Client: What are we starting from, and how does it sit?

Consultant: The target is a DUF3127 domain-containing protein, or possibly one domain of it: MEIKGRISWVGEIQETGKENRVSFEVTELEGTYPNSLVLDIYGNEKVENFFKFNMIEDEVSVEYNSRVFTTADGRKFNNLSSWKITK

The binder is a nanobody, numbered sequentially rather than by an antibody scheme: QVQLVESGGGSAQPGGSLRLSCAVSGSISSLIYLGWFRQAPGKQRELVARIIAENGRTNYADSVKGRFTISRDNGWNTVYLQSNSLKPEDSAVYYCNVYGVPPGGSTSRNYWGQGTQVTVSS

In silico complex, binder last:
Amino acid sequence: MEIKGRISWVGEIQETGKENRVSFEVTELEGTYPNSLVLDIYGNEKVENFFKFNMIEDEVSVEYNSRVFTTADGRKFNNLSSWKITK
Amino acid sequence: QVQLVESGGGSAQPGGSLRLSCAVSGSISSLIYLGWFRQAPGKQRELVARIIAENGRTNYADSVKGRFTISRDNGWNTVYLQSNSLKPEDSAVYYCNVYGVPPGGSTSRNYWGQGTQVTVSS
Repeated sequence: MEIKGRISWVGEIQETGKENRVSFEVTELEGTYPNSLVLDIYGNEKVENFFKFNMIEDEVSVEYNSRVFTTADGRKFNNLSSWKITK
Repeated sequence: QVQLVESGGGSAQPGGSLRLSCAVSGSISSLIYLGWFRQAPGKQRELVARIIAENGRTNYADSVKGRFTISRDNGWNTVYLQSNSLKPEDSAVYYCNVYGVPPGGSTSRNYWGQGTQVTVSS
């Protein structure tokens, strides 16, 4: 799956697991109601490369996968994982 | 060991200036970014300014754009924050921050200083 837009928000790096993680938002540039997604990056090298080459307000194309996370009490959430960012 | 030591904090009048410095000691084998964060009482820590080691690009919080400038020395051993046109809302503890790989390590980590207080009188 793919979203194209500007990086509109960058979260803090989470260091509590075995690998670093960061979330960021992409907001589409066009349309009356631009779509937006919060996407996760997992992995020490991937998080490093994100900050090396990307910054808030950059226009990007992001390829991602979606998985459902189900909580112990049965609530369901979409986890969106970024695996490629191009300009 | 990687250590960050801030200096240059203190009291200022509205419209005044302070220059914050952060000495980075210890070798960092792969530096990703350096930055400044701040935290006022009862508020969450917020990004003030960041500089990317790879390309020198900078990012500022909207609340400080045009007033604050992040810079560094040639060796990336010191990062600065020139804080001009200070306002009472800039009062906070300012933390120096580095993201990079420590000596002998393979995993990037965030390093934080102990903080320096900036107080702008109202």

Every structure and effect here is a model's prediction, untested by experiment.

The binder's Tyr33 in CDR1 and Tyr99 in CDR3 cover a hydrophobic patch formed by target Ile13, Val47 and Phe51. CDR2 lies along target Lys52, Met55 and Ile56, while CDR3 hydrogen-bonds to Glu15, Asn20, Asn44 and Glu48. Binder Arg45, in the framework, and Arg57 form salt bridges with target Glu12 and Asp58, respectively.

Client: What does Y33H do?

Consultant: It is predicted to weaken binding sharply, leaving no reliable docking arrangement. Tyr33 rests against target Ile13 and Phe51, and histidine's smaller, more polar ring probably suits those greasy neighbours poorly.

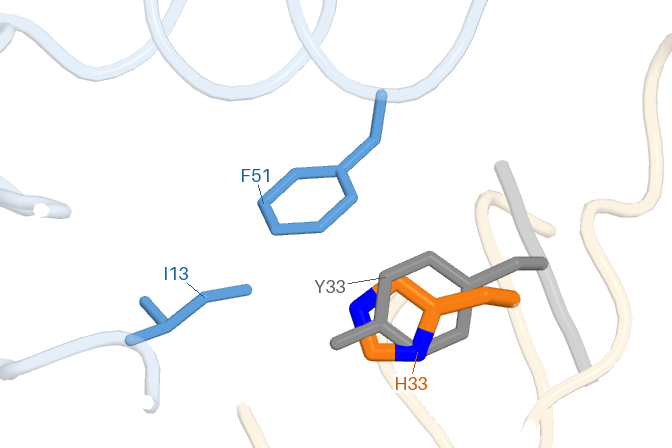
Y33H beside target Ile13 and Phe51, with the old side chain gray, the new one orange and target residues blue. Throughout, dashed lines are the polar contacts of just the one model drawn; the discussion ignores those that don't recur across predictions.

Client: And Y99F?

Consultant: The modelled interaction is essentially unchanged, so the starting design remains the parent sequence. Phenylalanine loses the hydrogen bond to target Asn20 but still meets Ile13 and Val47, suggesting that the ring matters more than its hydroxyl.

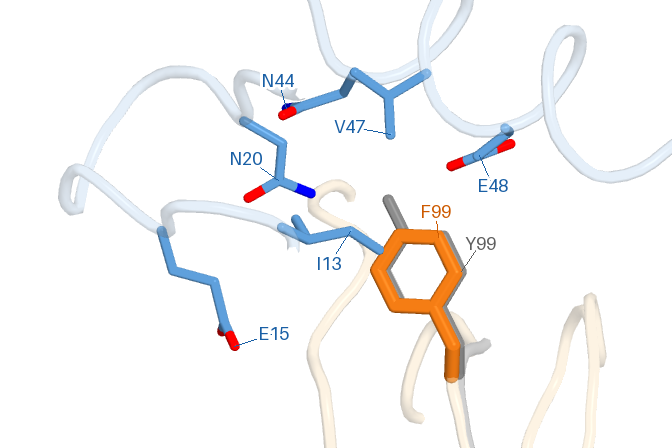
Y99F with target Ile13, Asn20 and Val47.

Client: How about E54V, T58W and S108Y together?

Consultant: That variant underperforms badly in silico and cannot be placed with confidence. Binder Glu54 and Thr58 only graze the target, whereas Ser108 hydrogen-bonds to its Asn20 and Glu48. Tyrosine may crowd that spot, but the replacements cannot be judged separately.

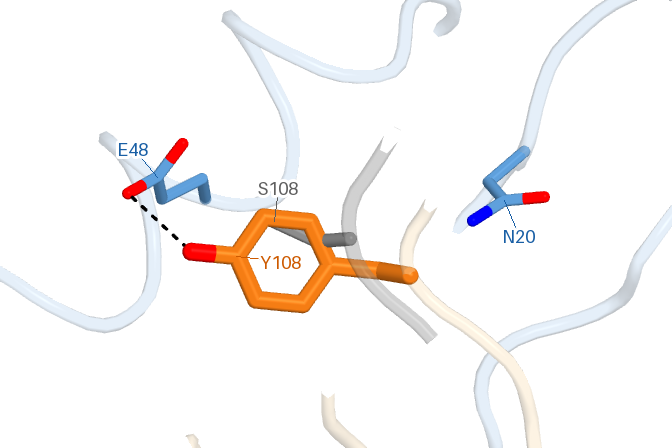
S108Y with target Asn20 and Glu48.

Client: What about I52E with V101Y?

Consultant: The pair is expected to reduce affinity greatly, and no dependable pose emerges. Binder Ile52 leans on target Lys52 and Met55, where a partly buried charge could be costly. Val101 only brushes target Glu48, though a bulky tyrosine there could also contribute.

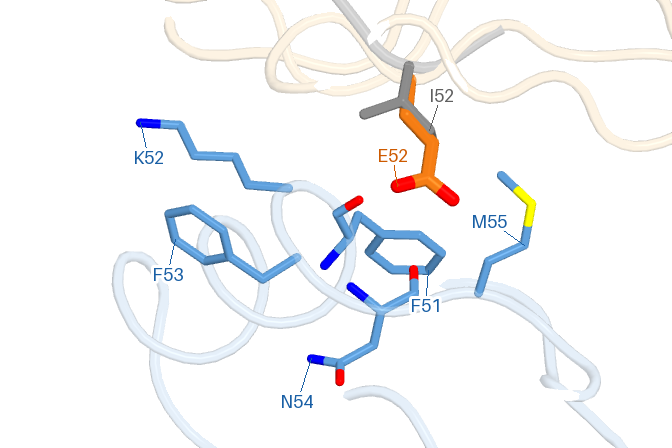
I52E, overlaid on the earlier design's pose, with target Lys52 and Met55.

Client: T107I with N110T, in CDR3?

Consultant: This is predicted to strengthen binding and becomes the parent sequence. Thr110 keeps asparagine's hydrogen bonds to target Glu15 and adds packing against Glu15 and Ile13, plausibly through its methyl group. Ile107 gives up a hydrogen bond to target Asn44, while binder Tyr99 trades its Asn20 bond for contact with Phe51. Better hydrophobic coverage may explain the gain, though neither replacement is isolated.

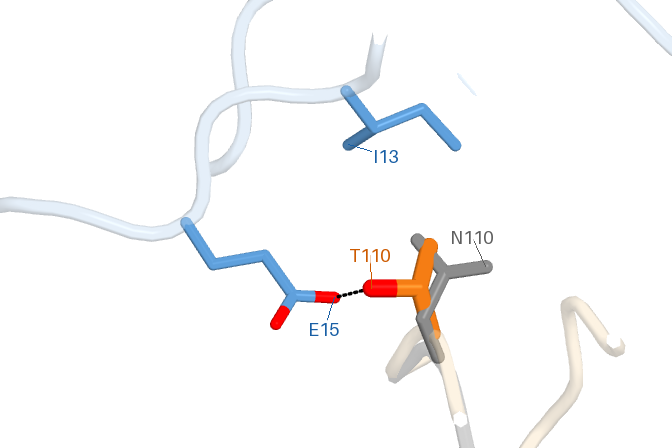
N110T with target Ile13 and Glu15.

Client: What happens with S108R?

Consultant: The modelled interaction gets weaker. Arginine keeps the backbone hydrogen bond to target Asn20, reaches Asn44, and swaps serine's hydrogen bond to Glu48 for a salt bridge. Binder Glu54 also pairs with target Lys52. These contacts don't explain the loss; perhaps a small side chain simply fits better.

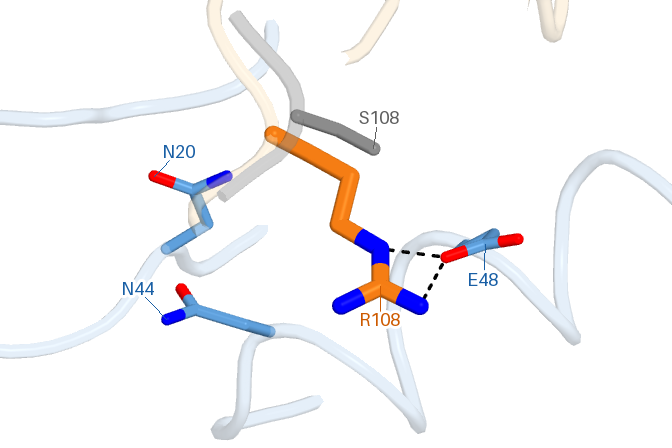
S108R with target Asn20, Asn44 and Glu48.

Client: And Y33F, I52V and P102A combined?

Consultant: They outperform the parent sequence in silico, and all are carried forward. Phe33 retains target Ile13 and Phe51, Val52 keeps Lys52 but releases Met55, and position 102 has no lasting contact either way. In CDR3, Tyr99 returns from target Phe51 to its Asn20 bond, and Arg109 takes over packing against Glu15 as Thr110 loses its own packing. No single replacement can claim the gain.

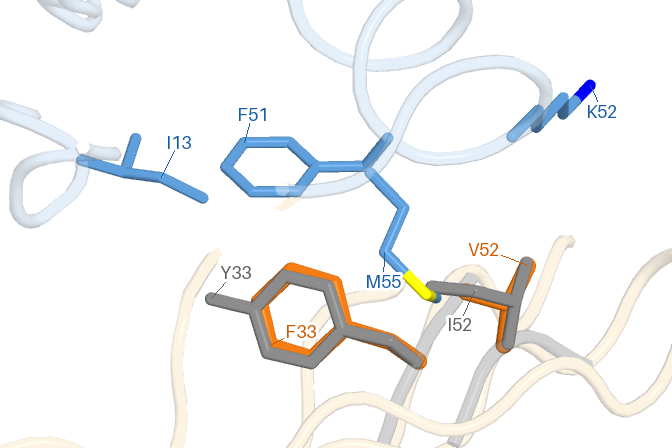
I52V and Y33F with target Ile13, Phe51, Lys52 and Met55.

Client: What does L34A do?

Consultant: It is predicted to boost binding and joins the parent sequence. Neither side chain makes steady contact with the target, so the effect is presumably indirect, perhaps through how neighbouring Phe33 is seated.

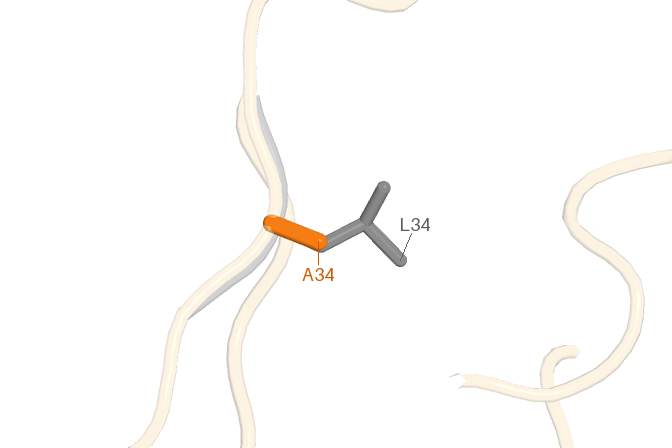
L34A, with no target residue close enough to draw.

Client: N59T, in CDR2?

Consultant: Expected affinity stays about level, and asparagine is retained. Both side chains lie against target Met55 and Ile56, so threonine seems an even exchange, despite a new backbone hydrogen bond from binder Ser108 to target Asn44.

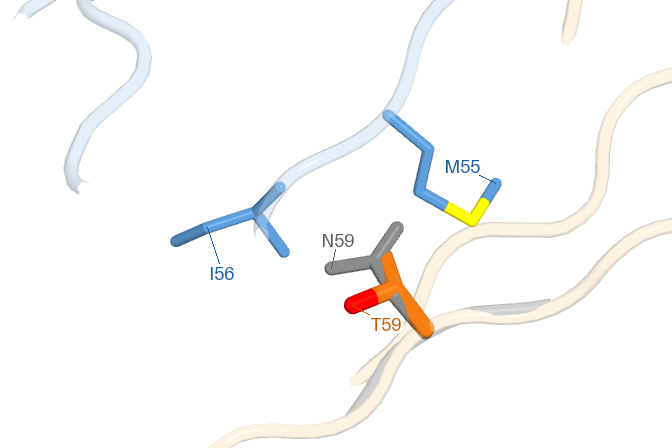
N59T with target Met55 and Ile56.

Client: How do V52P, R57Q and S108R fare?

Consultant: They are predicted to diminish binding severely. The pose shifts, and Pro52 only skims target Lys52. Gln57 gains a backbone bond to that lysine but loses Met55 and the Asp58 salt bridge. Binder Ile32 and Asn55 also let go of Lys52, and Phe33 leaves Ile13. Arg108 again pairs with target Glu48; its smaller penalty alone suggests that the CDR2 replacements add to the damage.

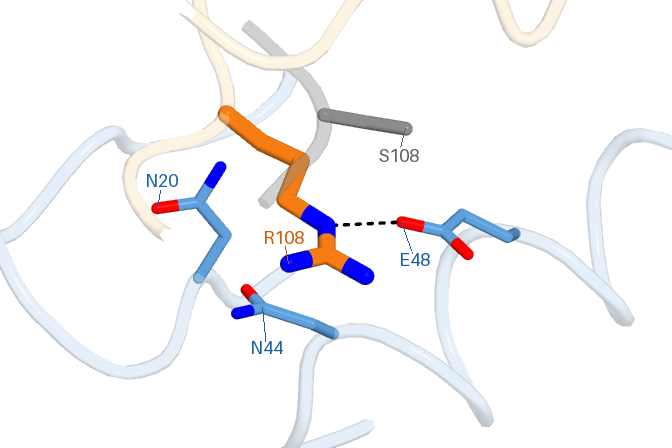
S108R with target Asn20, Asn44 and Glu48.

Client: What about Y99V?

Consultant: The modelled interaction gets much weaker. Valine reaches target Ile13 but neither Val47 nor Asn20, and binder Arg109 loses its hold on Glu15 and Asn20. Since phenylalanine is tolerated, the missing ring is the likely cause.

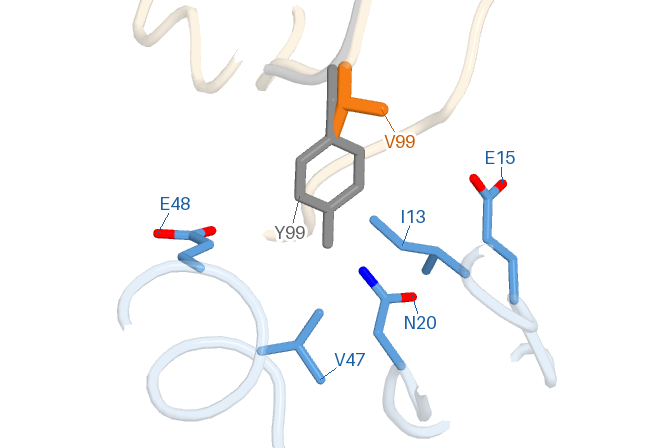
Y99V with target Ile13, Asn20 and Val47.

Client: F33Q, E54I and Y99R?

Consultant: This variant falls far short in silico, with no trustworthy pose. Both rings covering target Ile13, Val47 and Phe51 give way to polar or charged groups, a probable mismatch. Replacing binder Glu54, which rests against target Lys52, may also matter.

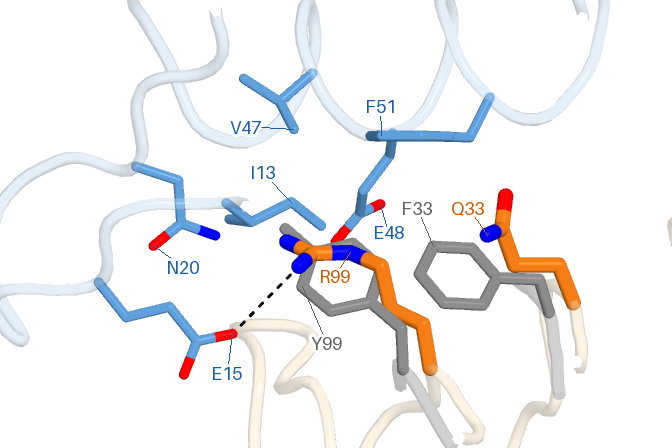
Y99R and F33Q with target Ile13, Val47 and Phe51.

Client: And Y99L with I107T?

Consultant: Together they are expected to reduce affinity substantially. Thr107 still meets target Asn44, but Leu99, like valine, keeps only Ile13. Binder Asn55 and Arg109 lose their hydrogen bonds, and extra packing by Thr110 and Trp112 evidently fails to compensate. Losing the ring is the likelier cause, although it isn't isolated here.

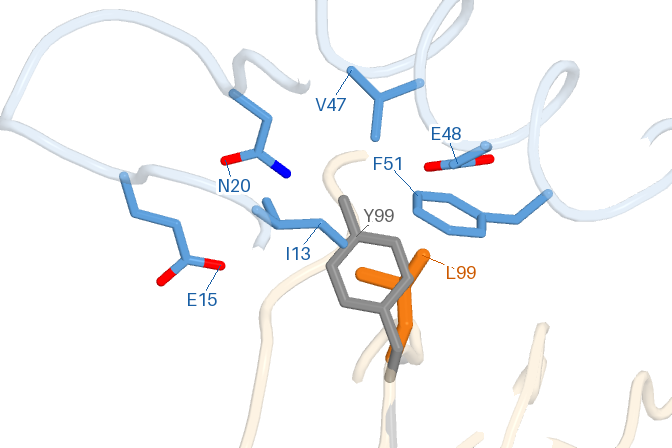
Y99L with target Ile13, Asn20 and Val47.

Client: How about Y99F with T110V?

Consultant: Predicted binding holds roughly steady, and the parent sequence stays. Phe99 loses the bond to target Asn20 but keeps Ile13 and Val47 and adds Glu48. Val110 retains the backbone bond to target Glu15 and nestles against it and Ile13, so packing may offset the missing hydroxyls.

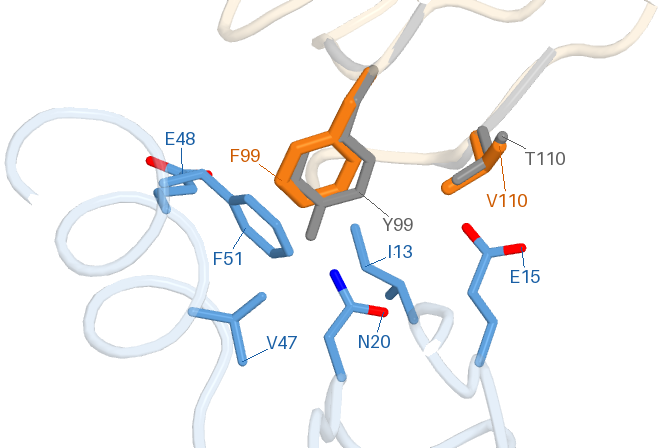
Y99F and T110V with target Ile13, Glu15 and Val47.

Client: R50Y, Y99R and I107L?

Consultant: They are predicted to weaken binding drastically, and the complex cannot be placed reliably. Arginine at 99 again brings charge to the hydrophobic patch, a plausible cause. However, the variant also alters binder Arg50, which lies against target Phe51, and Ile107 beside Asn44.

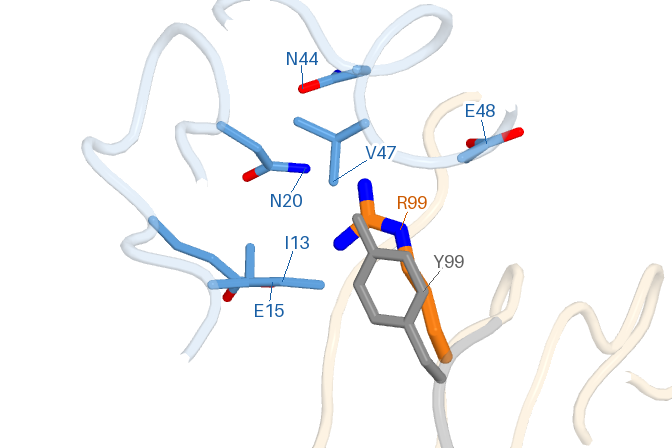
Y99R with target Ile13, Asn20 and Val47.

Client: What do F33L and R57K do?

Consultant: The pair underperforms heavily in silico. Leu33 keeps target Phe51 but loses Ile13. Lys57 keeps target Met55 and no longer sits near the like-charged Lys87, but forfeits the Asp58 salt bridge. Binder Asn55 also loses its bond to target Lys52. Both replacements preserve general chemistry, so shape and reach probably matter at one or both sites.

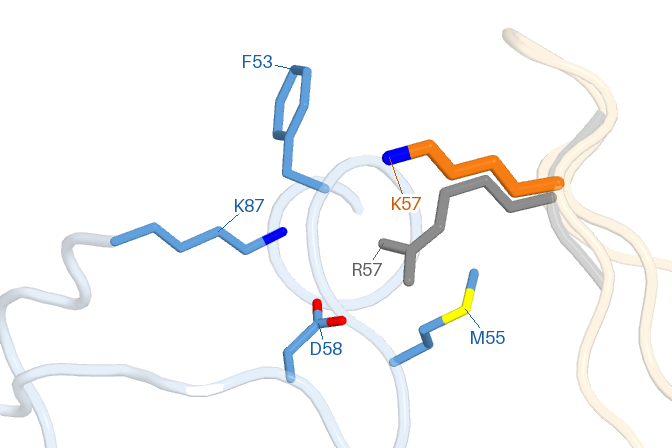
R57K with target Met55, Asp58 and Lys87.

Client: And I107L alone?

Consultant: Little change in affinity is expected, and isoleucine stays. Either residue rests against target Asn44, with binder Ser108 adding a backbone bond there in this variant. That suggests the earlier triple variant suffers from R50Y, Y99R or both.

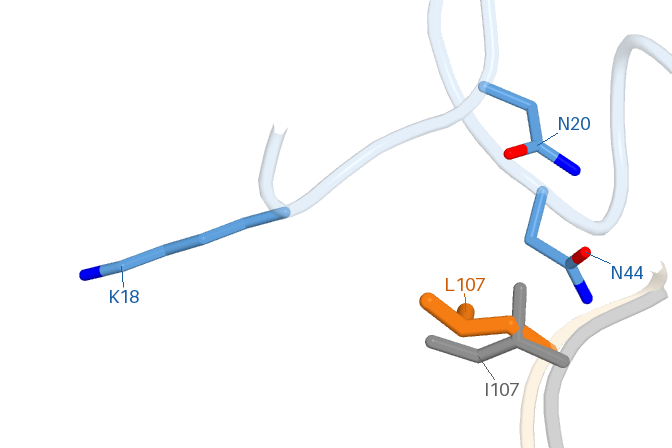
I107L with target Lys18, Asn20 and Asn44.

Client: Which design comes out best overall?

Consultant: The one carrying Y33F, L34A, I52V, P102A, T107I and N110T, which far outperforms the start in silico and has a confidently predicted interface: QVQLVESGGGSAQPGGSLRLSCAVSGSISSLIFAGWFRQAPGKQRELVARIVAENGRTNYADSVKGRFTISRDNGWNTVYLQSNSLKPEDSAVYYCNVYGVAPGGSISRTYWGQGTQVTVSS

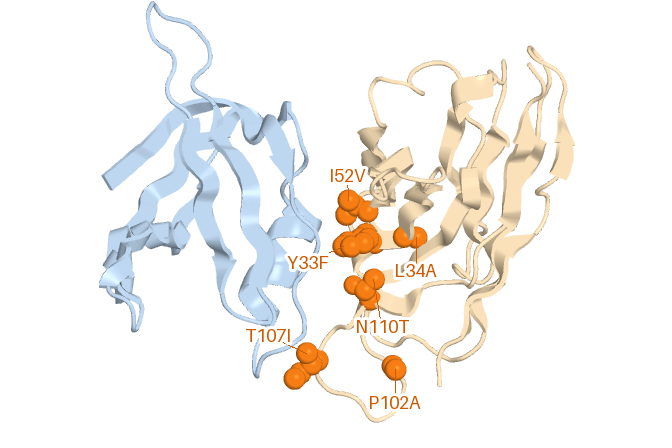
The final complex, with the target pale blue, the binder pale orange and side chains that differ from the start as orange spheres.

Client: So what does this target want from a binder?

Consultant: Above all, the predictions favor phenylalanine or tyrosine at binder positions 33 and 99, covering target Ile13, Val47 and Phe51. Their hydroxyls appear optional, but every variant with a smaller, more polar or charged residue there fares far worse.

Around that core, they favor small Ser108 beside target Asn20 and Glu48, threonine or valine at 110 with a backbone bond to Glu15, and a branched hydrophobic residue at 52 against Lys52. Arg57 reaching target Asp58 looks worth keeping, though it is only ever changed in combination. Positions 59 and 107 tolerate similar-sized replacements, and alanine is preferred to leucine at 34, away from the contact surface.

The predictions argue against trimming either ring, putting charge into the hydrophobic patch, or enlarging position 108, even to gain a salt bridge.